The surface to picture is a patch on a peptidoglycan binding-like domain-containing protein from Micromonospora, where a helix, a neighbouring loop and parts of the strands come together. A 68-residue minibinder covers it. Every pose and effect here comes from computer modelling, and none has been confirmed at the bench.

The target reads: MRFGIALALSASMLFAGTPAVASPISVNALSTCNNWRSYNGADVPSYGTNVSCVLRRGNTGKGVFQLQVTMNVCYDYVLAIQGVYPLTADSQFGPSTEKAFRAVQRAVGVTDDGVYGPTTREAMLHQGSNGTGCKWV

The starting binder, our current lead, reads: DREAEFRRKKERAEELMRNGTFEEFVEFVRENLSKDEIRRLMTDFSGKLKTPRHKEHNLALNELAQQQ

Predicted structure:
Amino acid sequence: MRFGIALALSASMLFAGTPAVASPISVNALSTCNNWRSYNGADVPSYGTNVSCVLRRGNTGKGVFQLQVTMNVCYDYVLAIQGVYPLTADSQFGPSTEKAFRAVQRAVGVTDDGVYGPTTREAMLHQGSNGTGCKWV
Amino acid sequence: DREAEFRRKKERAEELMRNGTFEEFVEFVRENLSKDEIRRLMTDFSGKLKTPRHKEHNLALNELAQQQ
């Protein structure tokens, strides 16, 4: 259901040929998450209502805030081992946030490239909406 | 006795977050805490941001710290 929708967006007909205008859609084409929303019972970084968005070093705003909160709530032990717990939820994707996030990526078994996107979203727990623990989305 | 003063400010901010309006919280913080104290409050709250209300108040701290 939700996974099929996300896959459909990424699997567009842009696989065709080599014409200059037929490039595959990549994470570099996704918007920066600028907010969060409730998605499958969890608070998930979003661009508007779209959870297919990215966060990386240098980004700011509510999307970064929600990622920082999620890591503190759901990955406190990972952050503590790395010496960055609690991560100050300041809405700024700075060096401490990057260090924390790369450690979370390693812990969940994805490439630790420092970029939050759909692959990492699907691999990590998120803060449950209204204080309902930690949930897969 | 600056630690006792900060502790009193933090306790008042927590009281306003529980029982006051959002506007009362923002005004208290703006009038009574320095940038360093606001960042300290932000960090103290960051492991505890479980509800929409707590998150909204902490986002206000983010903005107020930038104005200082």

The binder's third helix lies along the target loop containing Thr88, Ala89 and Asp90. Its fourth helix and the preceding loop cover the target's Phe65, Val69 and Trp36. All edits are to the binder.

We begin with G47W, N58F and L59K, a mutant predicted to be strongly affinity-lowering. No reliable pose emerges. In the fourth helix, Leu59 rested on the target's Trp36, Lys62 and Phe65, so lysine may bring an unwelcome charge, though the bulk added at 47 and 58 could also matter.

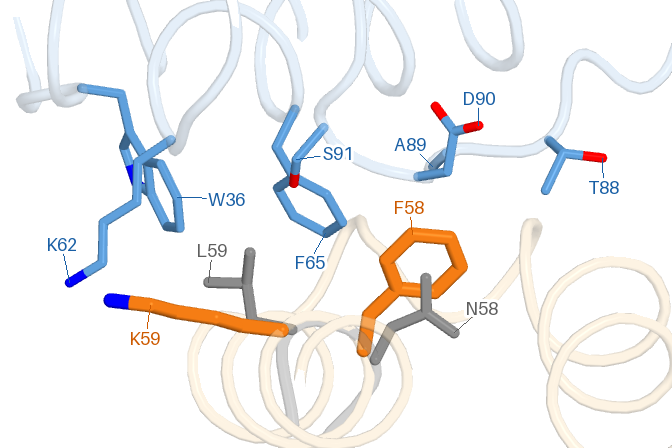
L59K and N58F on the earlier pose near target Trp36, Lys62 and Phe65, with old side chains gray, new ones orange and target residues blue. Throughout, dashed lines are the polar contacts of just the one model drawn; a bond that most other predictions lack is treated as absent in the text.

Applied to the current lead, E15D, M42A, N58H and N62I heavily disfavor predicted binding. The pose becomes uncertain. Alanine cannot match the reach of Met42 over the target's Thr88 and Asp90, and isoleucine lacks the polar group Asn62 offered the target's Ser91. Neither loss is tested alone.

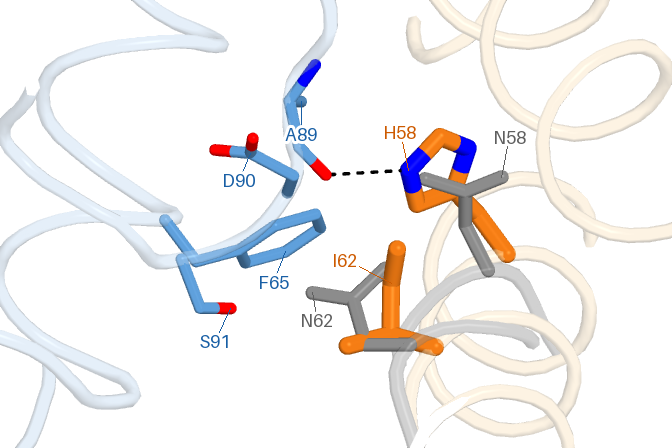
N62I and N58H beside target Phe65, Ala89 and Ser91.

The binder bearing S34D, G47P and N62I falls far below the current lead in the prediction, without a dependable pose. Gly47 only grazed the target's Tyr85 and Pro86, but proline may restrict a binder loop that needs glycine's freedom.

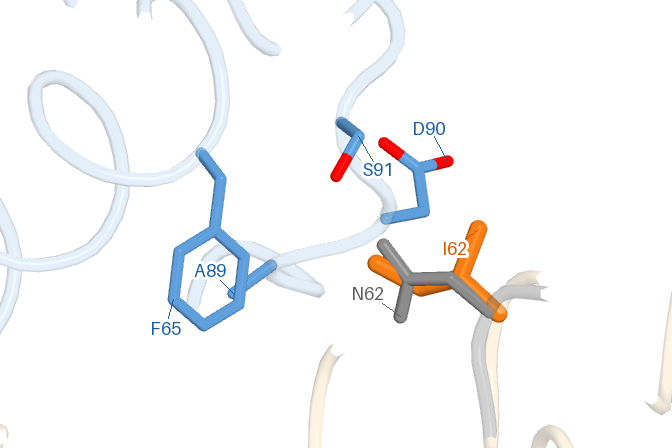
N62I on the earlier pose, near target Asp90 and Ser91.

Mutant R39K, L49Y and K50Q comes out as sharply affinity-lowering in the model. The binder shifts, and Gln50 settles against the target's Asn72 and Val73. Lys39 loses arginine's salt bridge to target Asp90, and Tyr49 abandons leucine's seat on target Phe65 and Val69, probably more than the new contacts repay.

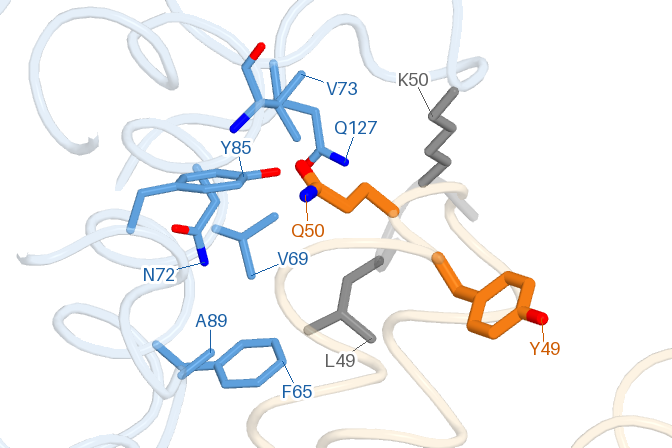
K50Q and L49Y among target Phe65, Val69, Asn72 and Val73.

Together, M42T, S46Q, L49W and N58D are expected to disfavor binding severely. No trustworthy pose remains. Little Ser46, in the third helix, lay against the target's Thr88 and hydrogen-bonded to its Ala89 backbone. Larger side chains here and at 49 may crowd the interface.

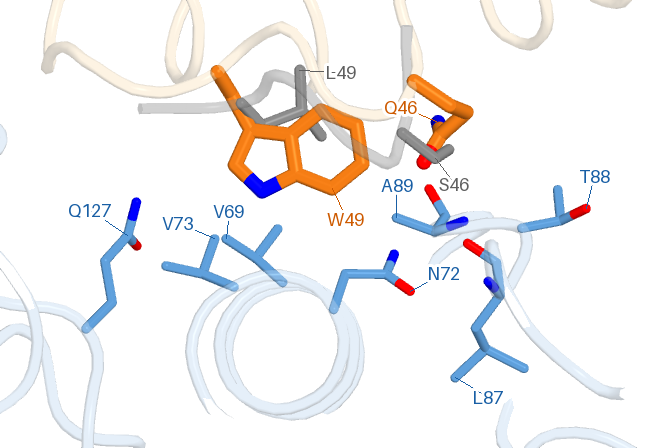
L49W and S46Q near target Val69, Thr88 and Ala89.

With E14R, K50R and N58H, the binder is predicted to outperform the current lead by a wide margin. His58 keeps asparagine's contact with target Phe65 and its hydrogen bond to the target's Ala89 backbone, and now packs against that alanine too. A flat, polar ring seems suited to both jobs. Arg50 trades a backbone bond to target Gly131 for packing on target Val73, while position 14 stays clear. The credit is shared, and we carry all three forward.

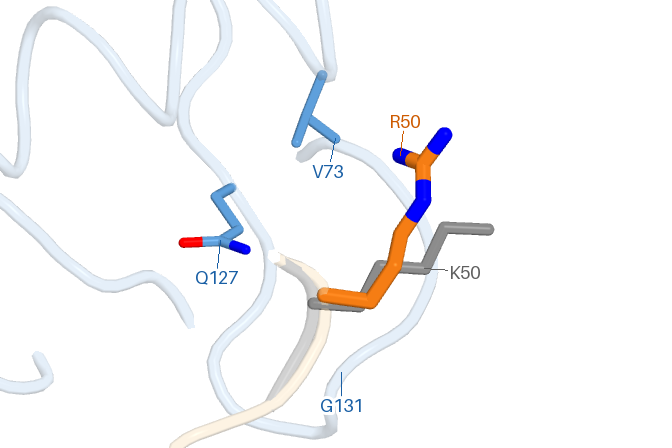
K50R beside target Val73, Gln127 and Gly131.

Mutant R14E, R39K and N62M registers as strongly affinity-lowering in the prediction. Met62 packs on the target's Asp90 and Ser91 but drops asparagine's hydrogen bonds, although Arg50 regains the bond to target Gly131. Lys39 again misses target Asp90, suggesting that the bridge needs arginine's reach and broad charged tip.

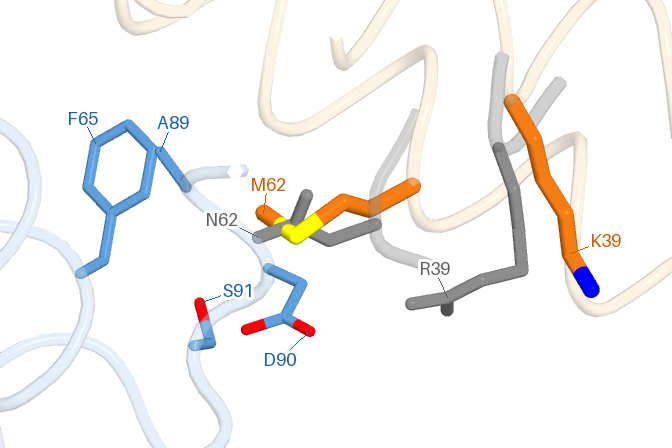
N62M and R39K near target Asp90 and Ser91.

Introducing L49V, K55R and Q66R greatly disfavors modelled binding and leaves the pose unresolved. The binder's Lys55 lay across the target's Trp36, Phe65 and Val69, with a salt bridge to its Asp43 and hydrogen bonds to its Gln66 and Gln127. Arginine keeps the charge but may fit poorly, while valine shortens the reach at 49.

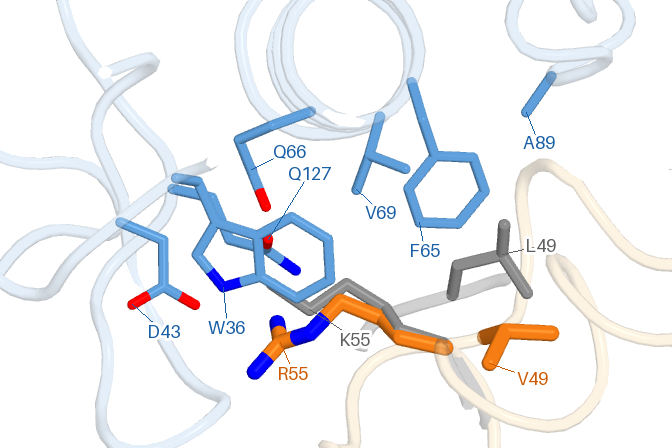
K55R and L49V on the earlier pose, near target Asp43, Phe65 and Val69.

The binder carrying T43Y, S46K, R50S and L59S is computed to trail the current lead badly. It finds no convincing pose. The binder's Thr43 hydrogen-bonded to target Thr88, so bulk at 43 and 46 may obstruct that loop, while the serines remove packing surface.

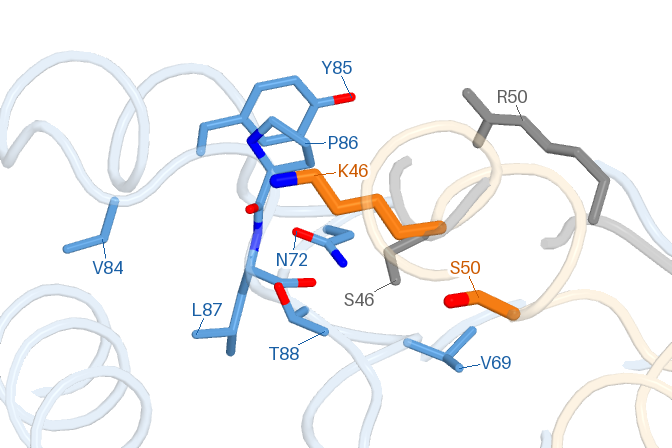
S46K and R50S on the earlier pose, near target Asn72 and Thr88.

Mutant E11A, F22E and N62I is predicted to be affinity-enhancing, and becomes the current lead. Positions 11 and 22 make no lasting target contact. Ile62 gives up hydrogen bonds to the target's Ala89 and Ser91, stays against its Asp90, and reaches its Phe65, plausibly extending the hydrophobic contact. N62I also appeared in two losing mutants, so its effect likely depends on its company.

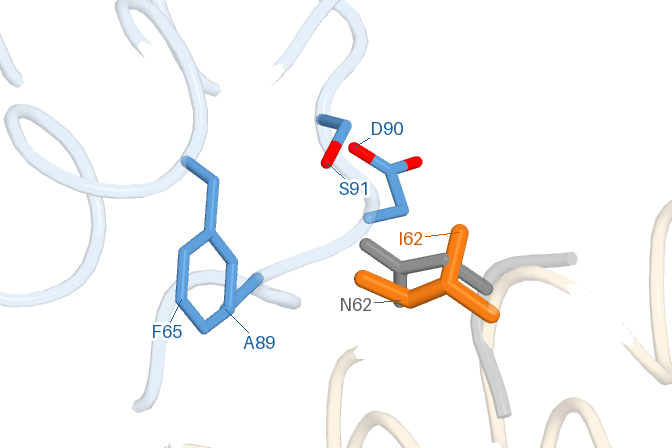
N62I beside target Phe65 and Asp90.

On this background, K55R, E56H and L59H markedly disfavor predicted binding, and no firm pose survives. Glu56 only brushed the target's Trp36. The likelier costs are disturbing the Lys55 network and putting a polar ring where Leu59 covered the target's Trp36 and Phe65.

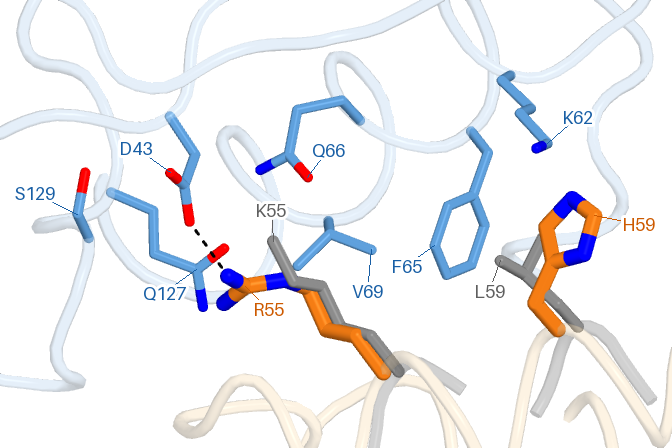
K55R and L59H near target Asp43, Lys62 and Phe65.

The binder bearing R2A, R7Q and L33M performs about like the current lead in the model. These first-helix and loop positions have no steady target contact before or after, which fits the result. We keep the lead unchanged.

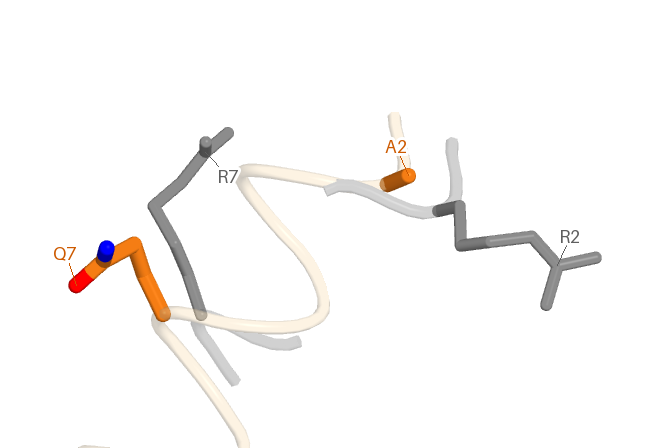
R2A and R7Q, with no target residue close enough to draw.

Mutant L49W, P52N and H58I is forecast to be strongly affinity-lowering, with no credible pose. Tryptophan may overfill the place of Leu49, and isoleucine lacks histidine's polar ring for bonding to target Ala89. Pro52, which rested on target Asn130, changes too, so the cause stays open.

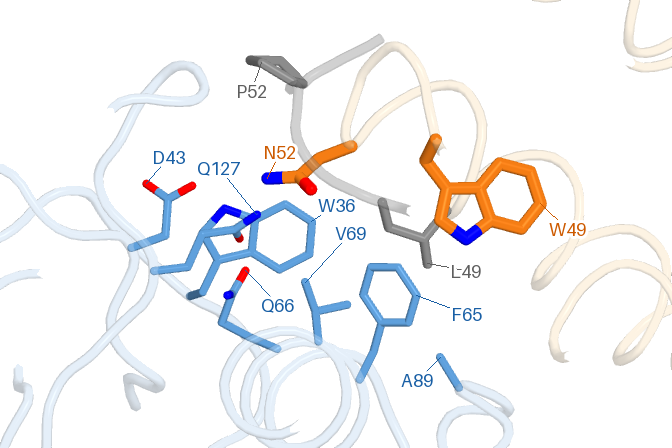
L49W and P52N on the earlier pose, near target Trp36, Phe65 and Val69.

Applied to the current lead, R39Y, S46L and K55L steeply disfavor computed binding. The pose is again indeterminate. These edits remove the charges that paired with the target's Asp90 and Asp43, and leucine may be too large for the spot Ser46 held beside target Thr88.

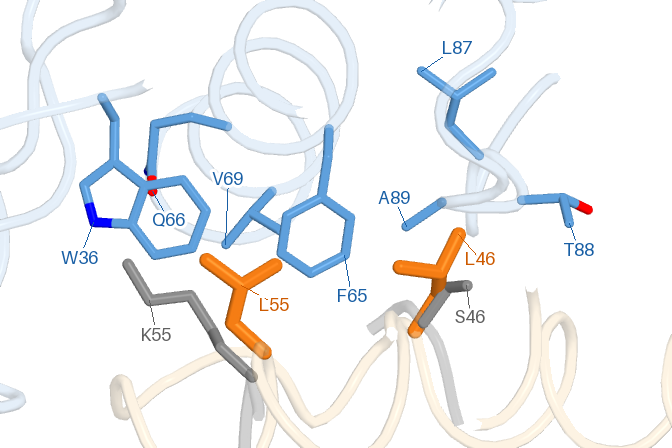
S46L and K55L on the earlier pose, near target Phe65 and Thr88.

With R39K, H58W and I62H, the binder is predicted to underperform the current lead by far, and cannot be placed with confidence. His58 and Ile62 both touched target Phe65, so bigger rings may collide there. Lysine at 39 has already failed to hold the salt bridge.

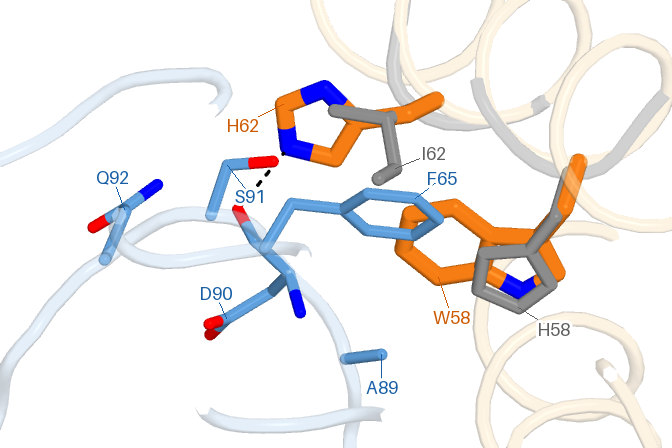
I62H and H58W beside target Phe65, Ala89 and Asp90.

Mutant R39H, S46E, K55E and E56D is modelled as severely affinity-lowering. No clear pose forms. Glutamate at 55 would face the target's Asp43 with a like charge, and histidine at 39 is probably a poor substitute for arginine opposite target Asp90.

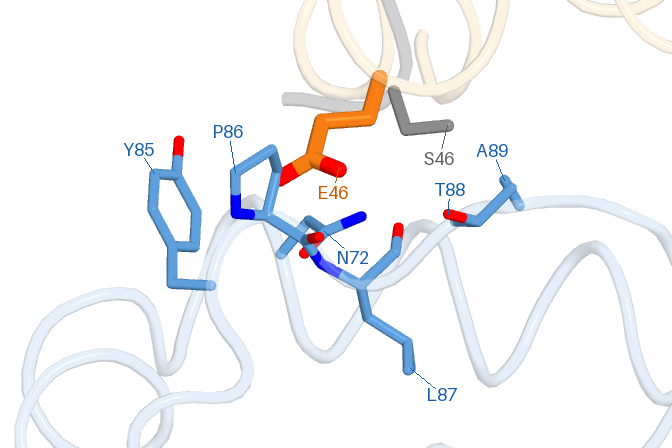
S46E on the earlier pose, near target Asn72, Thr88 and Ala89.

Combined, R18D, P52E, H57F and Q68M favor predicted binding, and all four enter the current lead. Only position 52, at the start of the fourth helix, steadily touches the target. Where proline rested on target Asn130, glutamate packs on and hydrogen-bonds to target Trp36, perhaps outweighing repulsion from the target's nearby Asp43. Leu59 also regains contact with target Lys62.

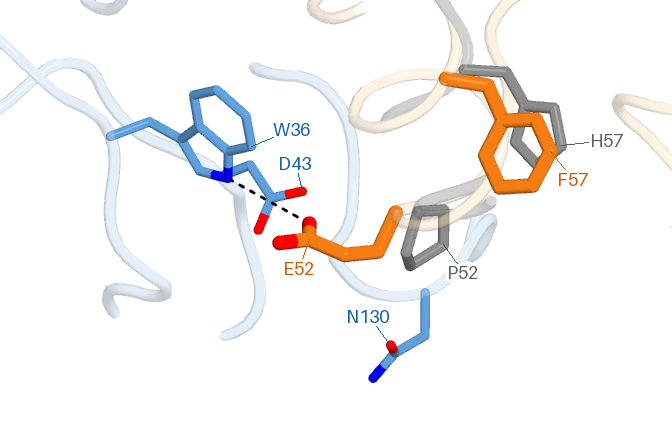
P52E and H57F, with target Trp36, Asp43 and Asn130.

The binder bearing R2A, R7Q, M42I and E52P underperforms the current lead in the prediction. Pro52 leaves target Trp36 for Asn130, Ile42 merely skims the target loop that methionine packed on, and Arg39 loses its bridge to target Asp90. R2A and R7Q were part of a neutral mutant, so suspicion falls on the other two.

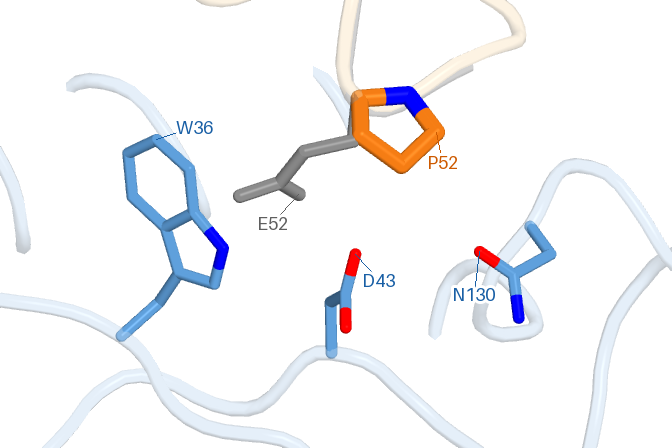
E52P near target Trp36, Asp43 and Asn130.

Mutant E52L, K55E and L59V is expected to be strongly affinity-lowering, and yields no assured pose. All three original side chains touched the target's Trp36. The replacements remove a hydrogen-bonding group, reverse the charge facing target Asp43 and shorten a packing side chain, any of which could contribute.

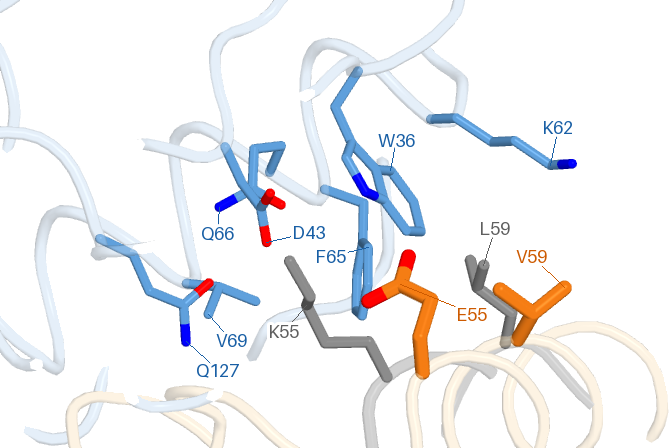
K55E and L59V on the earlier pose, near target Trp36, Asp43 and Phe65.

The best design overall therefore carries E11A, E14R, R18D, F22E, K50R, P52E, H57F, N58H, N62I and Q68M. Its modelled interface is confident, and its predicted binding far exceeds that of the start.

Its sequence is: DREAEFRRKKARARELMDNGTEEEFVEFVRENLSKDEIRRLMTDFSGKLRTERHKEFHLALIELAQQM

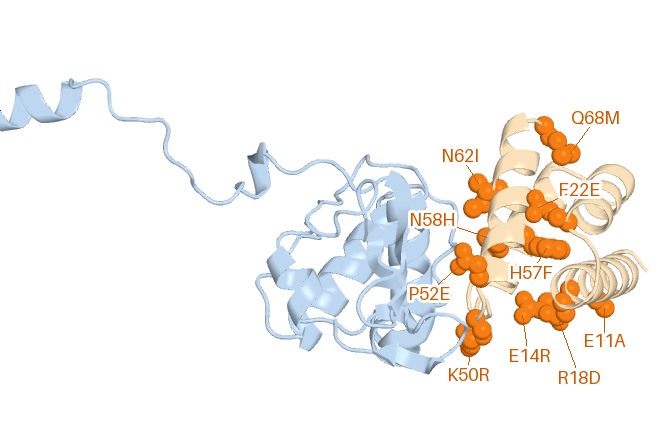
The final complex, with the target pale blue, the binder pale orange and side chains changed from the start as orange spheres.

So what does this target want? Remembering that the edits always came in groups, the predictions favor covering its Phe65 with the binder's Leu49, Leu59 and Ile62, along with His58, whose ring can both pack and hydrogen-bond. They favor lysine at 55, whose carbon chain lies on hydrophobic residues while its charge meets target Asp43, and arginine at 39 for target Asp90. Along the target's Thr88 loop, they favor long, flexible Met42 and small, hydroxyl-bearing Thr43 and Ser46. At the edge, the preferred design has Arg50, bonding through its backbone, and Glu52 against target Trp36.

The changes to avoid, by these predictions, are bulk at 46, 47 and 49, polar or shorter side chains at 59, and replacements at 39 or 55, even those that keep the charge.